Engineer: The target is a KH domain-containing protein from Bdellovibrio, possibly a single domain of it: MSEQEKLDARETGKKILHSILHEMLDHAEKVCVEYSVGDRTTVYKVNCHPQSLGQLIGSKGKNIGGIRAVISAMMARKGIRAIIEIPYVAHNNTRMEFSE

The starting nanobody, numbered sequentially along its chain, is: QVQLQESGGGLVQAGGSLRLSCTYSGQTDDIALLGWFRQAPGKERETVATIFTGDGHTQYADAVKGRFTISRDNAKDTVYLEMNSLKPEDTAVYYCASFAGESGRGLRWNWGQGTQVTVSS

The predicted pose of the binder on its target:
């Protein structure tokens, strides 16, 4: 697969991932998807509004786990290993928790 | 509600290794993510490493990649942080935390009390 075909596939993955999250999450205007190309792995980085983090992850992690599985399968058909990270899981989001 | 208790912190020389442990209990069936976080004096609390309970996926802060490893022992309700090649900038209070995506008690982070790690040169 040419480098151009790989770039096109990564951009398609970014668009699909963004579209799923935009439809799934409250505060959709805060959804941001970027990616970086590492050694043999494409890393999609996802951010959302802190109040939407629960929706992104889902009960017992089912939502993020399902999204990872679909994106991984889709990208694998193009010969690309892809993973999804939520780089700011606890940064600003943990300031919304109850304190005792 | 989830209770978390860290252990294994201490004083270590640069280049050394340390293993942190965190035992969690309570309403643990709904935990979606477990993680280690740290706060150095004058800095904001930052993510160190996380593990998703559903698929076992792990994430690491760039500053610790290749040096730290998060792992989970489901039989013991314990999550670990193996810290190797420690540097003075790793000095911080390390917190264990859980995130429940959904539960009868609502969506929330639950935090341990923290354990001090001090890395001397």
């Amino acid at each position: 697969m040419s480098e151009q075909e790989k770039l096109d596939a990564r951009e398609t993955g970014k668009k699909i991932l963004h579209s799923i999250l935009h439809e799934m999450l409250d505060h959709a205007e805060k959804v941001c998807v970027e990616y970086s190309v590492g050694d043999r792995t494409t890393v999609y980085k996802v951010n959302c509004h802190p109040q939407s983090l629960g929706q992104l992850i889902g009960s017992k992690g089912k939502n993020i786990g399902g999204i990872r599985a679909v994106i991984s399968a889709m990208m694998a058909r193009k010969g690309i290993r892809a993973i999804i990270e939520i780089p700011y899981v606890a940064h600003n989001n943990t300031r919304m928790e109850f304190s005792e | 509600q989830v209770q978390l208790q860290e252990s294994g912190g201490g004083l270590v020389q640069a280049g050394g290794s340390l293993r942190l442990s965190c035992t969690y209990s309570g309403q643990t069936d709904d935990i979606a993510l477990l993680g280690w976080f740290r706060q150095a004096p004058g800095k904001e609390r930052e993510t160190v490493a996380t593990i998703f309970t559903g698929d076992g996926h792990t994430q690491y802060a760039d500053a610790v990649k290749g040096r730290f490893t998060i792992s989970r022992d489901n039989a013991k309700d314990t999550v670990y942080l193996e810290m190797n090649s420690l540097k003075p900038e790793d000095t911080a209070v390390y917190y264990c935390a859980s995130f429940a995506g959904e539960s009868g008690r609502g969506l929330r982070w639950n935090w341990g009390q923290g354990t001090q790690v001090t890395v001397s040169s």

Analyst: Every structure and outcome here is computed, and none comes from measurement.

Engineer: What does Leu33→Lys do in the binder's CDR1?

Analyst: It is predicted to weaken binding greatly. Leu33 only grazes the target's Ile57 and Val89, and lysine yields no reliable pose. A charge may be poorly tolerated beside these hydrophobic side chains.

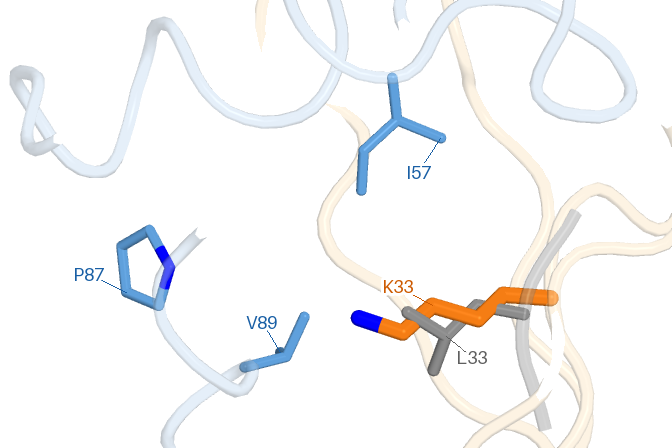
Leu33→Lys near target Ile57, Pro87 and Val89, with the old side chain gray, the new one orange and target residues blue. In every panel, a dashed line is a polar contact in that particular model; the discussion ignores those that don't recur across predictions.

Engineer: And Asp55→Tyr, in CDR2?

Analyst: That is expected to hurt. Asp55 forms a salt bridge with Arg68 on a target helix, which neutral tyrosine cannot replace. The variant has no dependable pose, so its contacts are uncertain.

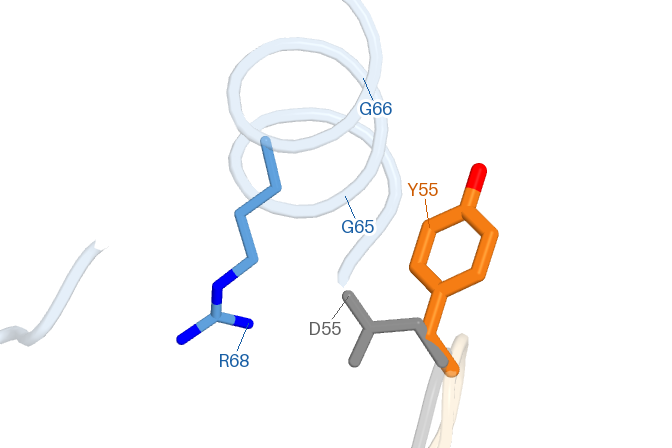
Asp55→Tyr near target Gly65, Gly66 and Arg68.

Engineer: What about His57→Phe in the same loop?

Analyst: Predicted affinity rises. Histidine rests against the target's Arg68 and hydrogen-bonds to the backbone of Ile84. Phenylalanine gives up that bond but lies against Arg68 and the strand residues Ile83, Ile84 and Glu85. The broader nonpolar contact probably outweighs the loss. This variant becomes the parent sequence.

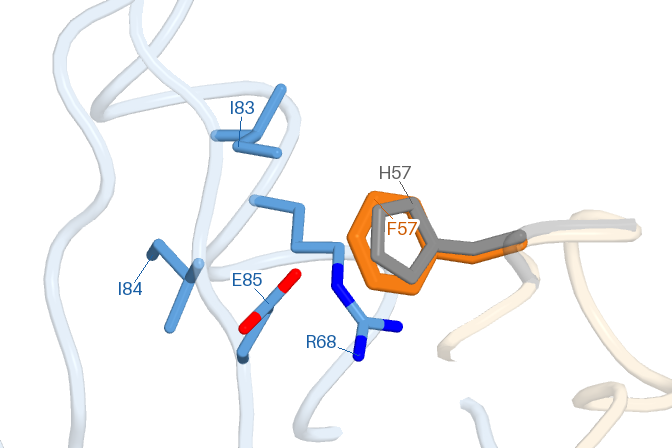
His57→Phe with target Arg68, Ile83, Ile84 and Glu85.

Engineer: How does Phe57→Val compare?

Analyst: It is predicted to impair binding. Valine touches only the target's Arg68, apparently being too short to reach the strand. The binder's Leu33 also loses contact with target Val89, and its Gln59 no longer nestles against target Ile86.

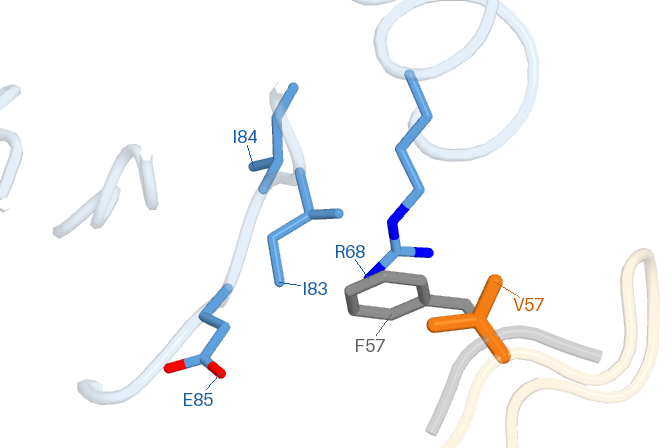
Phe57→Val with target Arg68, Ile83, Ile84 and Glu85.

Engineer: What happens with Asp55→Trp?

Analyst: Predicted affinity falls sharply. Tryptophan removes the charge that pairs with the target's Arg68, and no trustworthy pose emerges. Its bulk may add to the trouble.

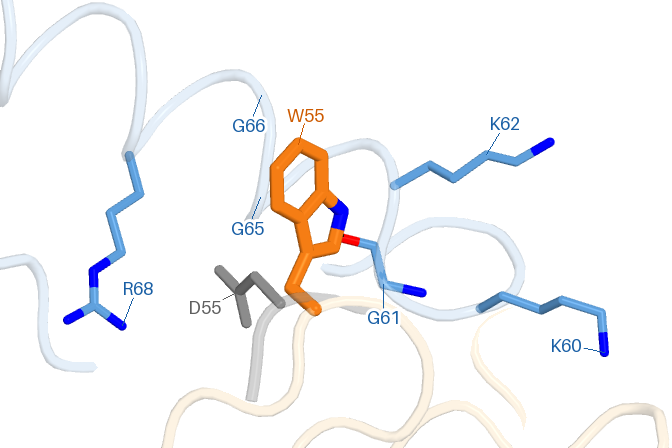
Asp55→Trp near target Lys60, Gly61, Lys62, Gly65, Gly66 and Arg68.

Engineer: And Asp55→Glu?

Analyst: This is predicted to diminish binding, although glutamate keeps the salt bridge to the target's Arg68. The contacts don't explain the drop. Perhaps the shorter aspartate holds the charge in place with less flexibility to lose.

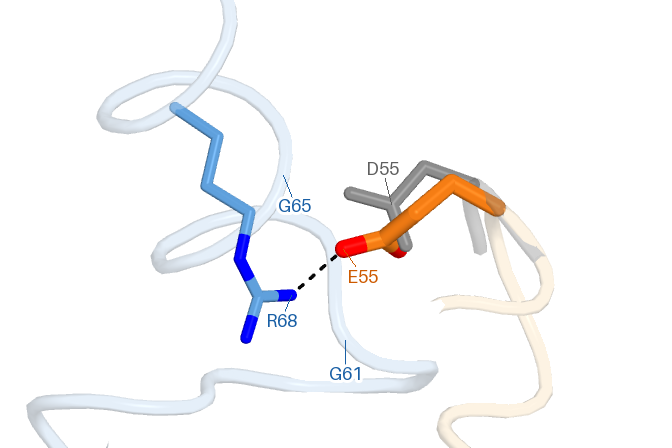
Asp55→Glu with target Gly61, Gly65 and Arg68.

Engineer: What does Phe57→Asp do?

Analyst: It is expected to hurt badly. Aspartate stays against the target's Arg68 and forms a salt bridge with it, but leaves Ile83, Ile84 and Glu85. The binder's Gln59 loses its close fit with target Ile86, while its Leu107 gains contact with target Ile57. An ion pair seems a poor trade for covering the strand.

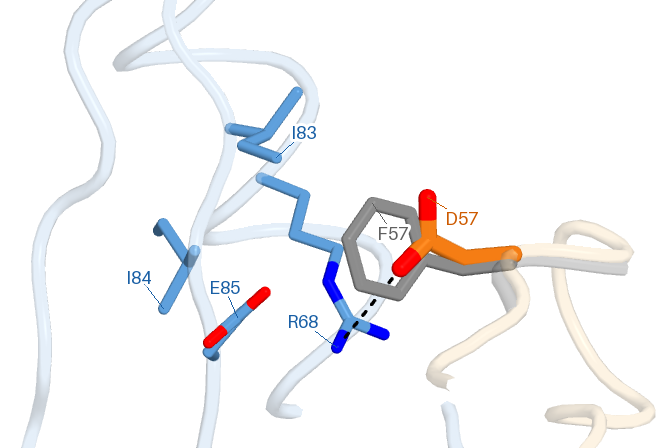
Phe57→Asp with target Arg68, Ile83, Ile84 and Glu85.

Engineer: In CDR3, what about Gly101→Tyr?

Analyst: Predicted binding is essentially unchanged. Glycine skims the target's Gly54 and Gly58, while tyrosine only brushes Ser59, so the ring finds little to rest on. The binder's Leu107 picks up contact with target Gly58. The parent sequence keeps glycine.

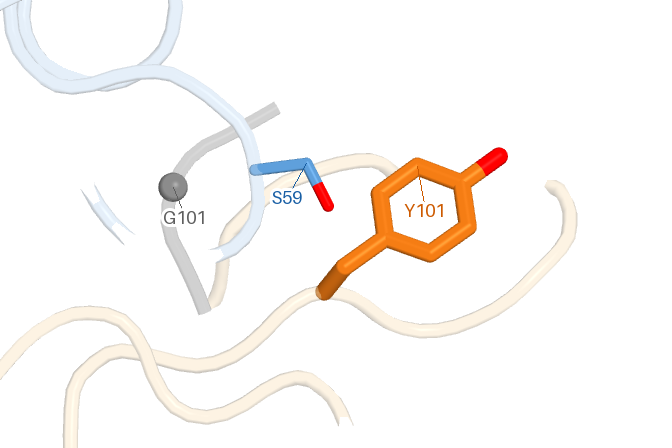
Gly101→Tyr near target Ser59, with the old binder laid onto the new pose.

Engineer: And Phe52→Trp, in CDR2?

Analyst: It is predicted to weaken binding substantially. Phe52 sits among the target's Ile57, Ile64, Arg68 and Ile86. Tryptophan retains only Ile64 and the pose shifts, suggesting that it is too large for the site.

The binder's Thr53 and Gly54 gain hydrogen bonds to the backbone of target Lys60, and its Phe99 reaches target Val89. However, the binder's Leu33, Phe37 and Phe57 part from target Val89, Ala90 and Ile84, respectively.

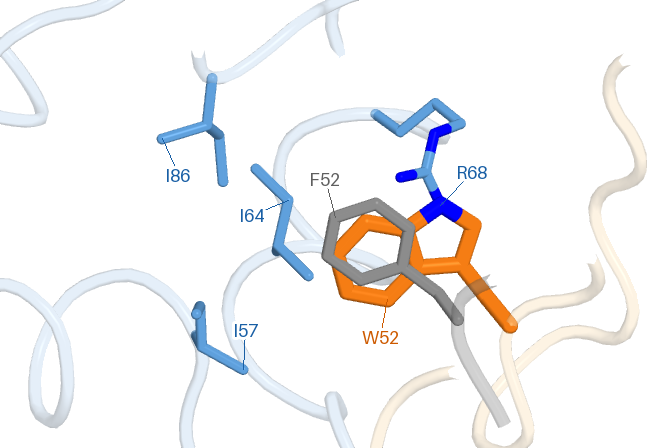
Phe52→Trp with target Ile57, Ile64, Arg68 and Ile86.

Engineer: How does Leu107→Ser fare in CDR3?

Analyst: It is predicted to improve binding. Neither residue touches the target consistently, so the effect looks indirect, perhaps through the loop's shape. Elsewhere, the binder's framework Glu44 regains a salt bridge with target Arg95 seen in the starting design, and its Trp109 meets target Asn93. Ser107 joins Phe57 in the parent sequence.

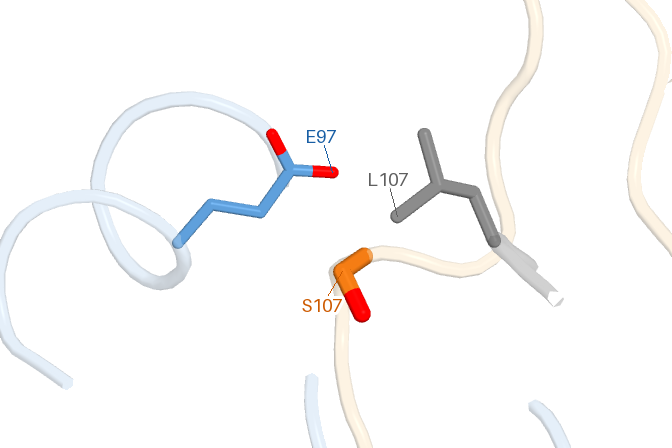
Leu107→Ser near target Glu97, with the old binder laid onto the new pose.

Engineer: What about Gly101→Ala?

Analyst: Predicted affinity holds about level. In this parent sequence, Gly101 makes a backbone-to-backbone hydrogen bond with the target's Ser59. Alanine trades it for contact with target Gly54 and Gly58, and the binder's Glu44 loses its bridge to target Arg95. These changes may cancel, and alanine is not kept.

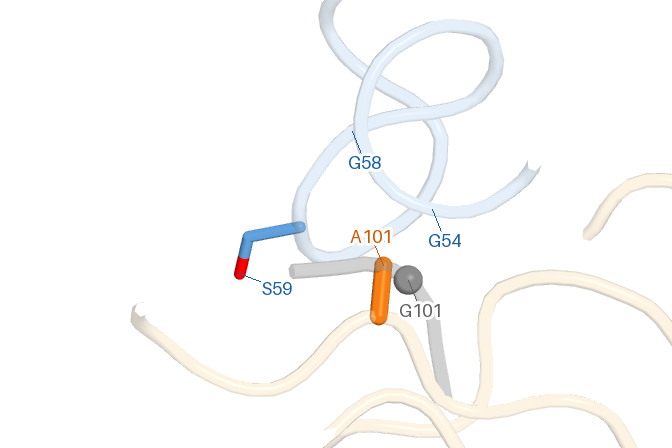
Gly101→Ala with target Gly54, Gly58 and Ser59.

Engineer: And Ser107→Ile?

Analyst: That is expected to hurt. Serine has no lasting target contact, and isoleucine merely grazes the target's Phe98, which hardly explains the result. With both leucine and isoleucine behind serine, this position may prefer something small or polar.

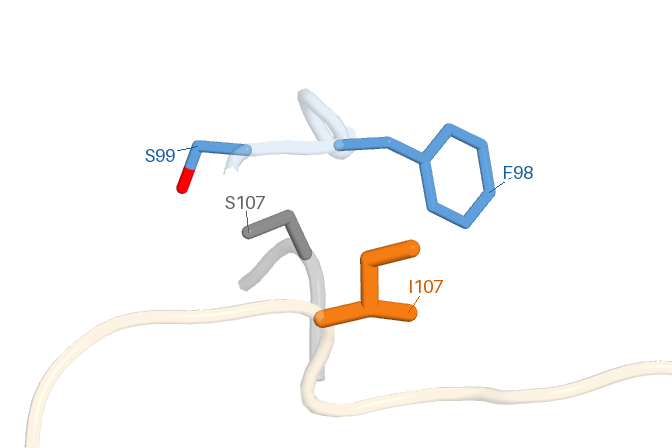
Ser107→Ile near target Phe98 and Ser99, with the old binder laid onto the new pose.

Engineer: What does Phe57→Asn do?

Analyst: It is predicted to impair binding severely. Asparagine touches and hydrogen-bonds to the target's Arg68 but leaves the strand. The binder's Gln59 also bonds to Arg68, and its Lys65 pairs with target Glu85, while its Phe37 and Trp109 lose target Ala90 and Asn93, respectively. As with aspartate, polar gains apparently cannot replace the ring.

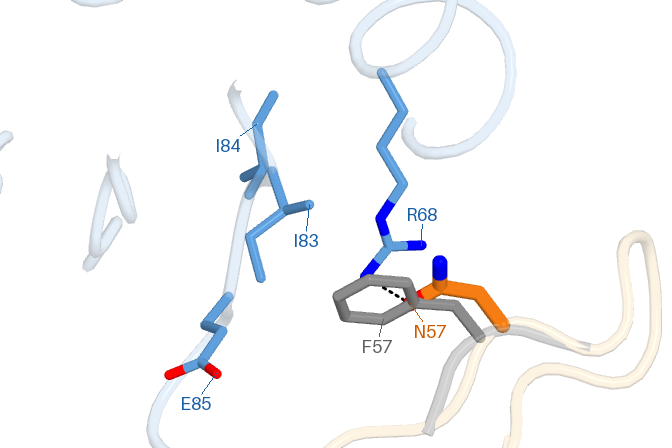
Phe57→Asn with target Arg68, Ile83, Ile84 and Glu85.

Engineer: What about Phe99→Leu, in CDR3?

Analyst: Predicted affinity falls steeply. Phe99 covers Leu53, Gly54 and Ile57 on a target helix, whereas leucine reaches only Leu53, probably leaving the patch underfilled. The binder's Gly54 gains a backbone hydrogen bond with target Lys60, but its Glu44 and Trp109 lose target Arg95 and Asn93, respectively.

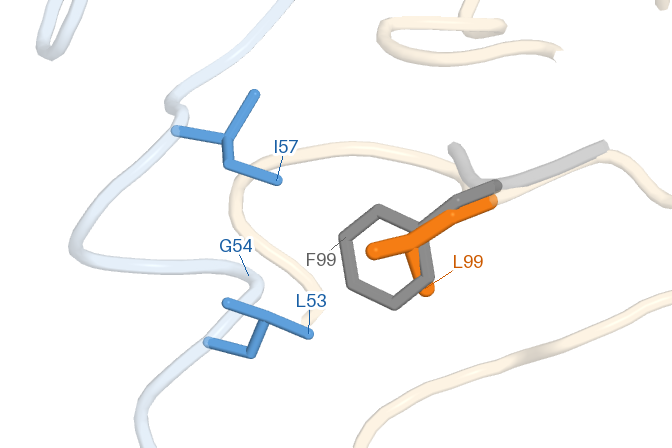
Phe99→Leu with target Leu53, Gly54 and Ile57.

Engineer: What does Gly101→Tyr do in the current parent sequence?

Analyst: It is predicted to boost binding. Glycine's backbone bond to the target's Ser59 gives way to tyrosine lying against Gly54, Gln55 and Gly58, although the binder's Trp109 loses target Asn93. Glycines leave the backbone exposed, which can suit a flat ring.

The same substitution was neutral alongside Leu107, so Ser107 may let the loop seat the tyrosine differently. Tyr101 is carried into the parent sequence.

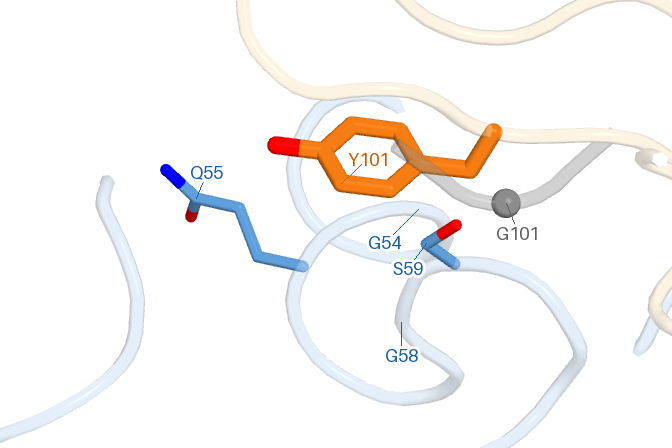
Gly101→Tyr with target Gly54, Gln55, Gly58 and Ser59.

Engineer: And Thr53→Arg, in CDR2?

Analyst: Predicted binding stays much the same. Threonine only just reaches the target's Lys60, and arginine leans against it more fully. Bringing like charges together may offset the added contact. Thr53 stays.

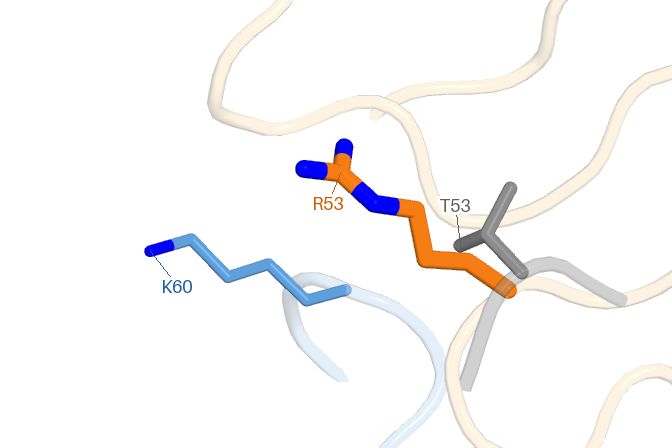
Thr53→Arg with target Lys60.

Engineer: How does Phe99→Leu fare with Tyr101 present?

Analyst: It is again predicted to diminish binding greatly. Leucine keeps the target's Leu53 and loses Gly54 and Ile57. Tyr101 borders the same patch but does not seem to compensate.

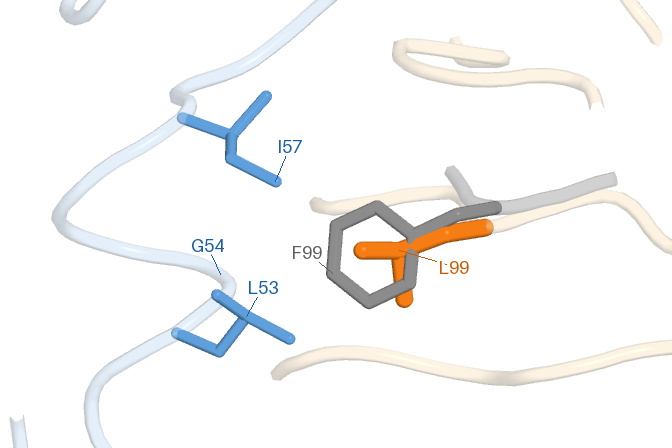
Phe99→Leu in the Tyr101 background, with target Leu53, Gly54 and Ile57.

Engineer: What about Phe57→Trp?

Analyst: It is expected to hurt a great deal. Tryptophan keeps the target's Arg68 and Ile83 but loses Ile84 and Glu85. The larger ring system probably cannot lie along the strand as phenylalanine does.

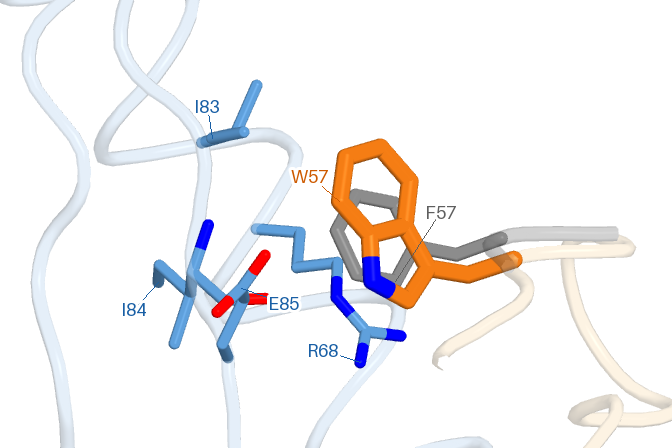
Phe57→Trp with target Arg68, Ile83, Ile84 and Glu85.

Engineer: Which design comes out best overall?

Analyst: The one carrying His57→Phe, Leu107→Ser and Gly101→Tyr. It has a confidently modelled interface and is predicted to bind far better than the start.

Its sequence is: QVQLQESGGGLVQAGGSLRLSCTYSGQTDDIALLGWFRQAPGKERETVATIFTGDGFTQYADAVKGRFTISRDNAKDTVYLEMNSLKPEDTAVYYCASFAYESGRGSRWNWGQGTQVTVSS

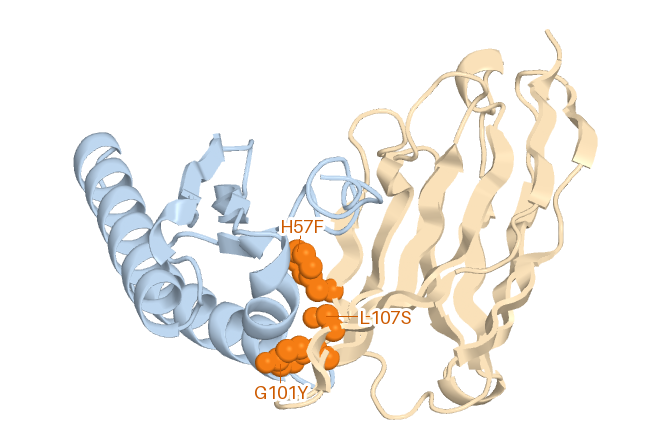
The whole final complex, with the target pale blue, the binder pale orange and side chains that differ from the start as orange spheres.

Engineer: What does this target want from a binder?

Analyst: The predictions favor well-fitted aromatic rings. The binder's Phe52 sits among target Ile57, Ile64, Arg68 and Ile86, its Phe57 spans target Arg68 and the Ile83 to Glu85 strand, and its Phe99 covers target Leu53, Gly54 and Ile57. Binder Tyr101 adds cover over target Gly54, Gln55 and Gly58, with a predicted benefit when Ser107 is present. Target Arg68 is best matched by the short, acidic Asp55.

Around these, the binder's Leu33, Phe37 and Trp109 meet the target's Val89 and Ala90 loop, its Ala32 touches target Lys60, and its Gln59 hydrogen-bonds to the backbone of target Ile86. Of these supporting positions, only 33 has a substitution to judge it by.

On the binder, the predictions argue against lysine at 33, tryptophan at 52 or 57, small or polar residues at 57, leucine at 99, bulky aliphatic residues at 107, and aromatics or even glutamate at 55. They favor close shape matching over extra bulk or polar bonds gained at its expense.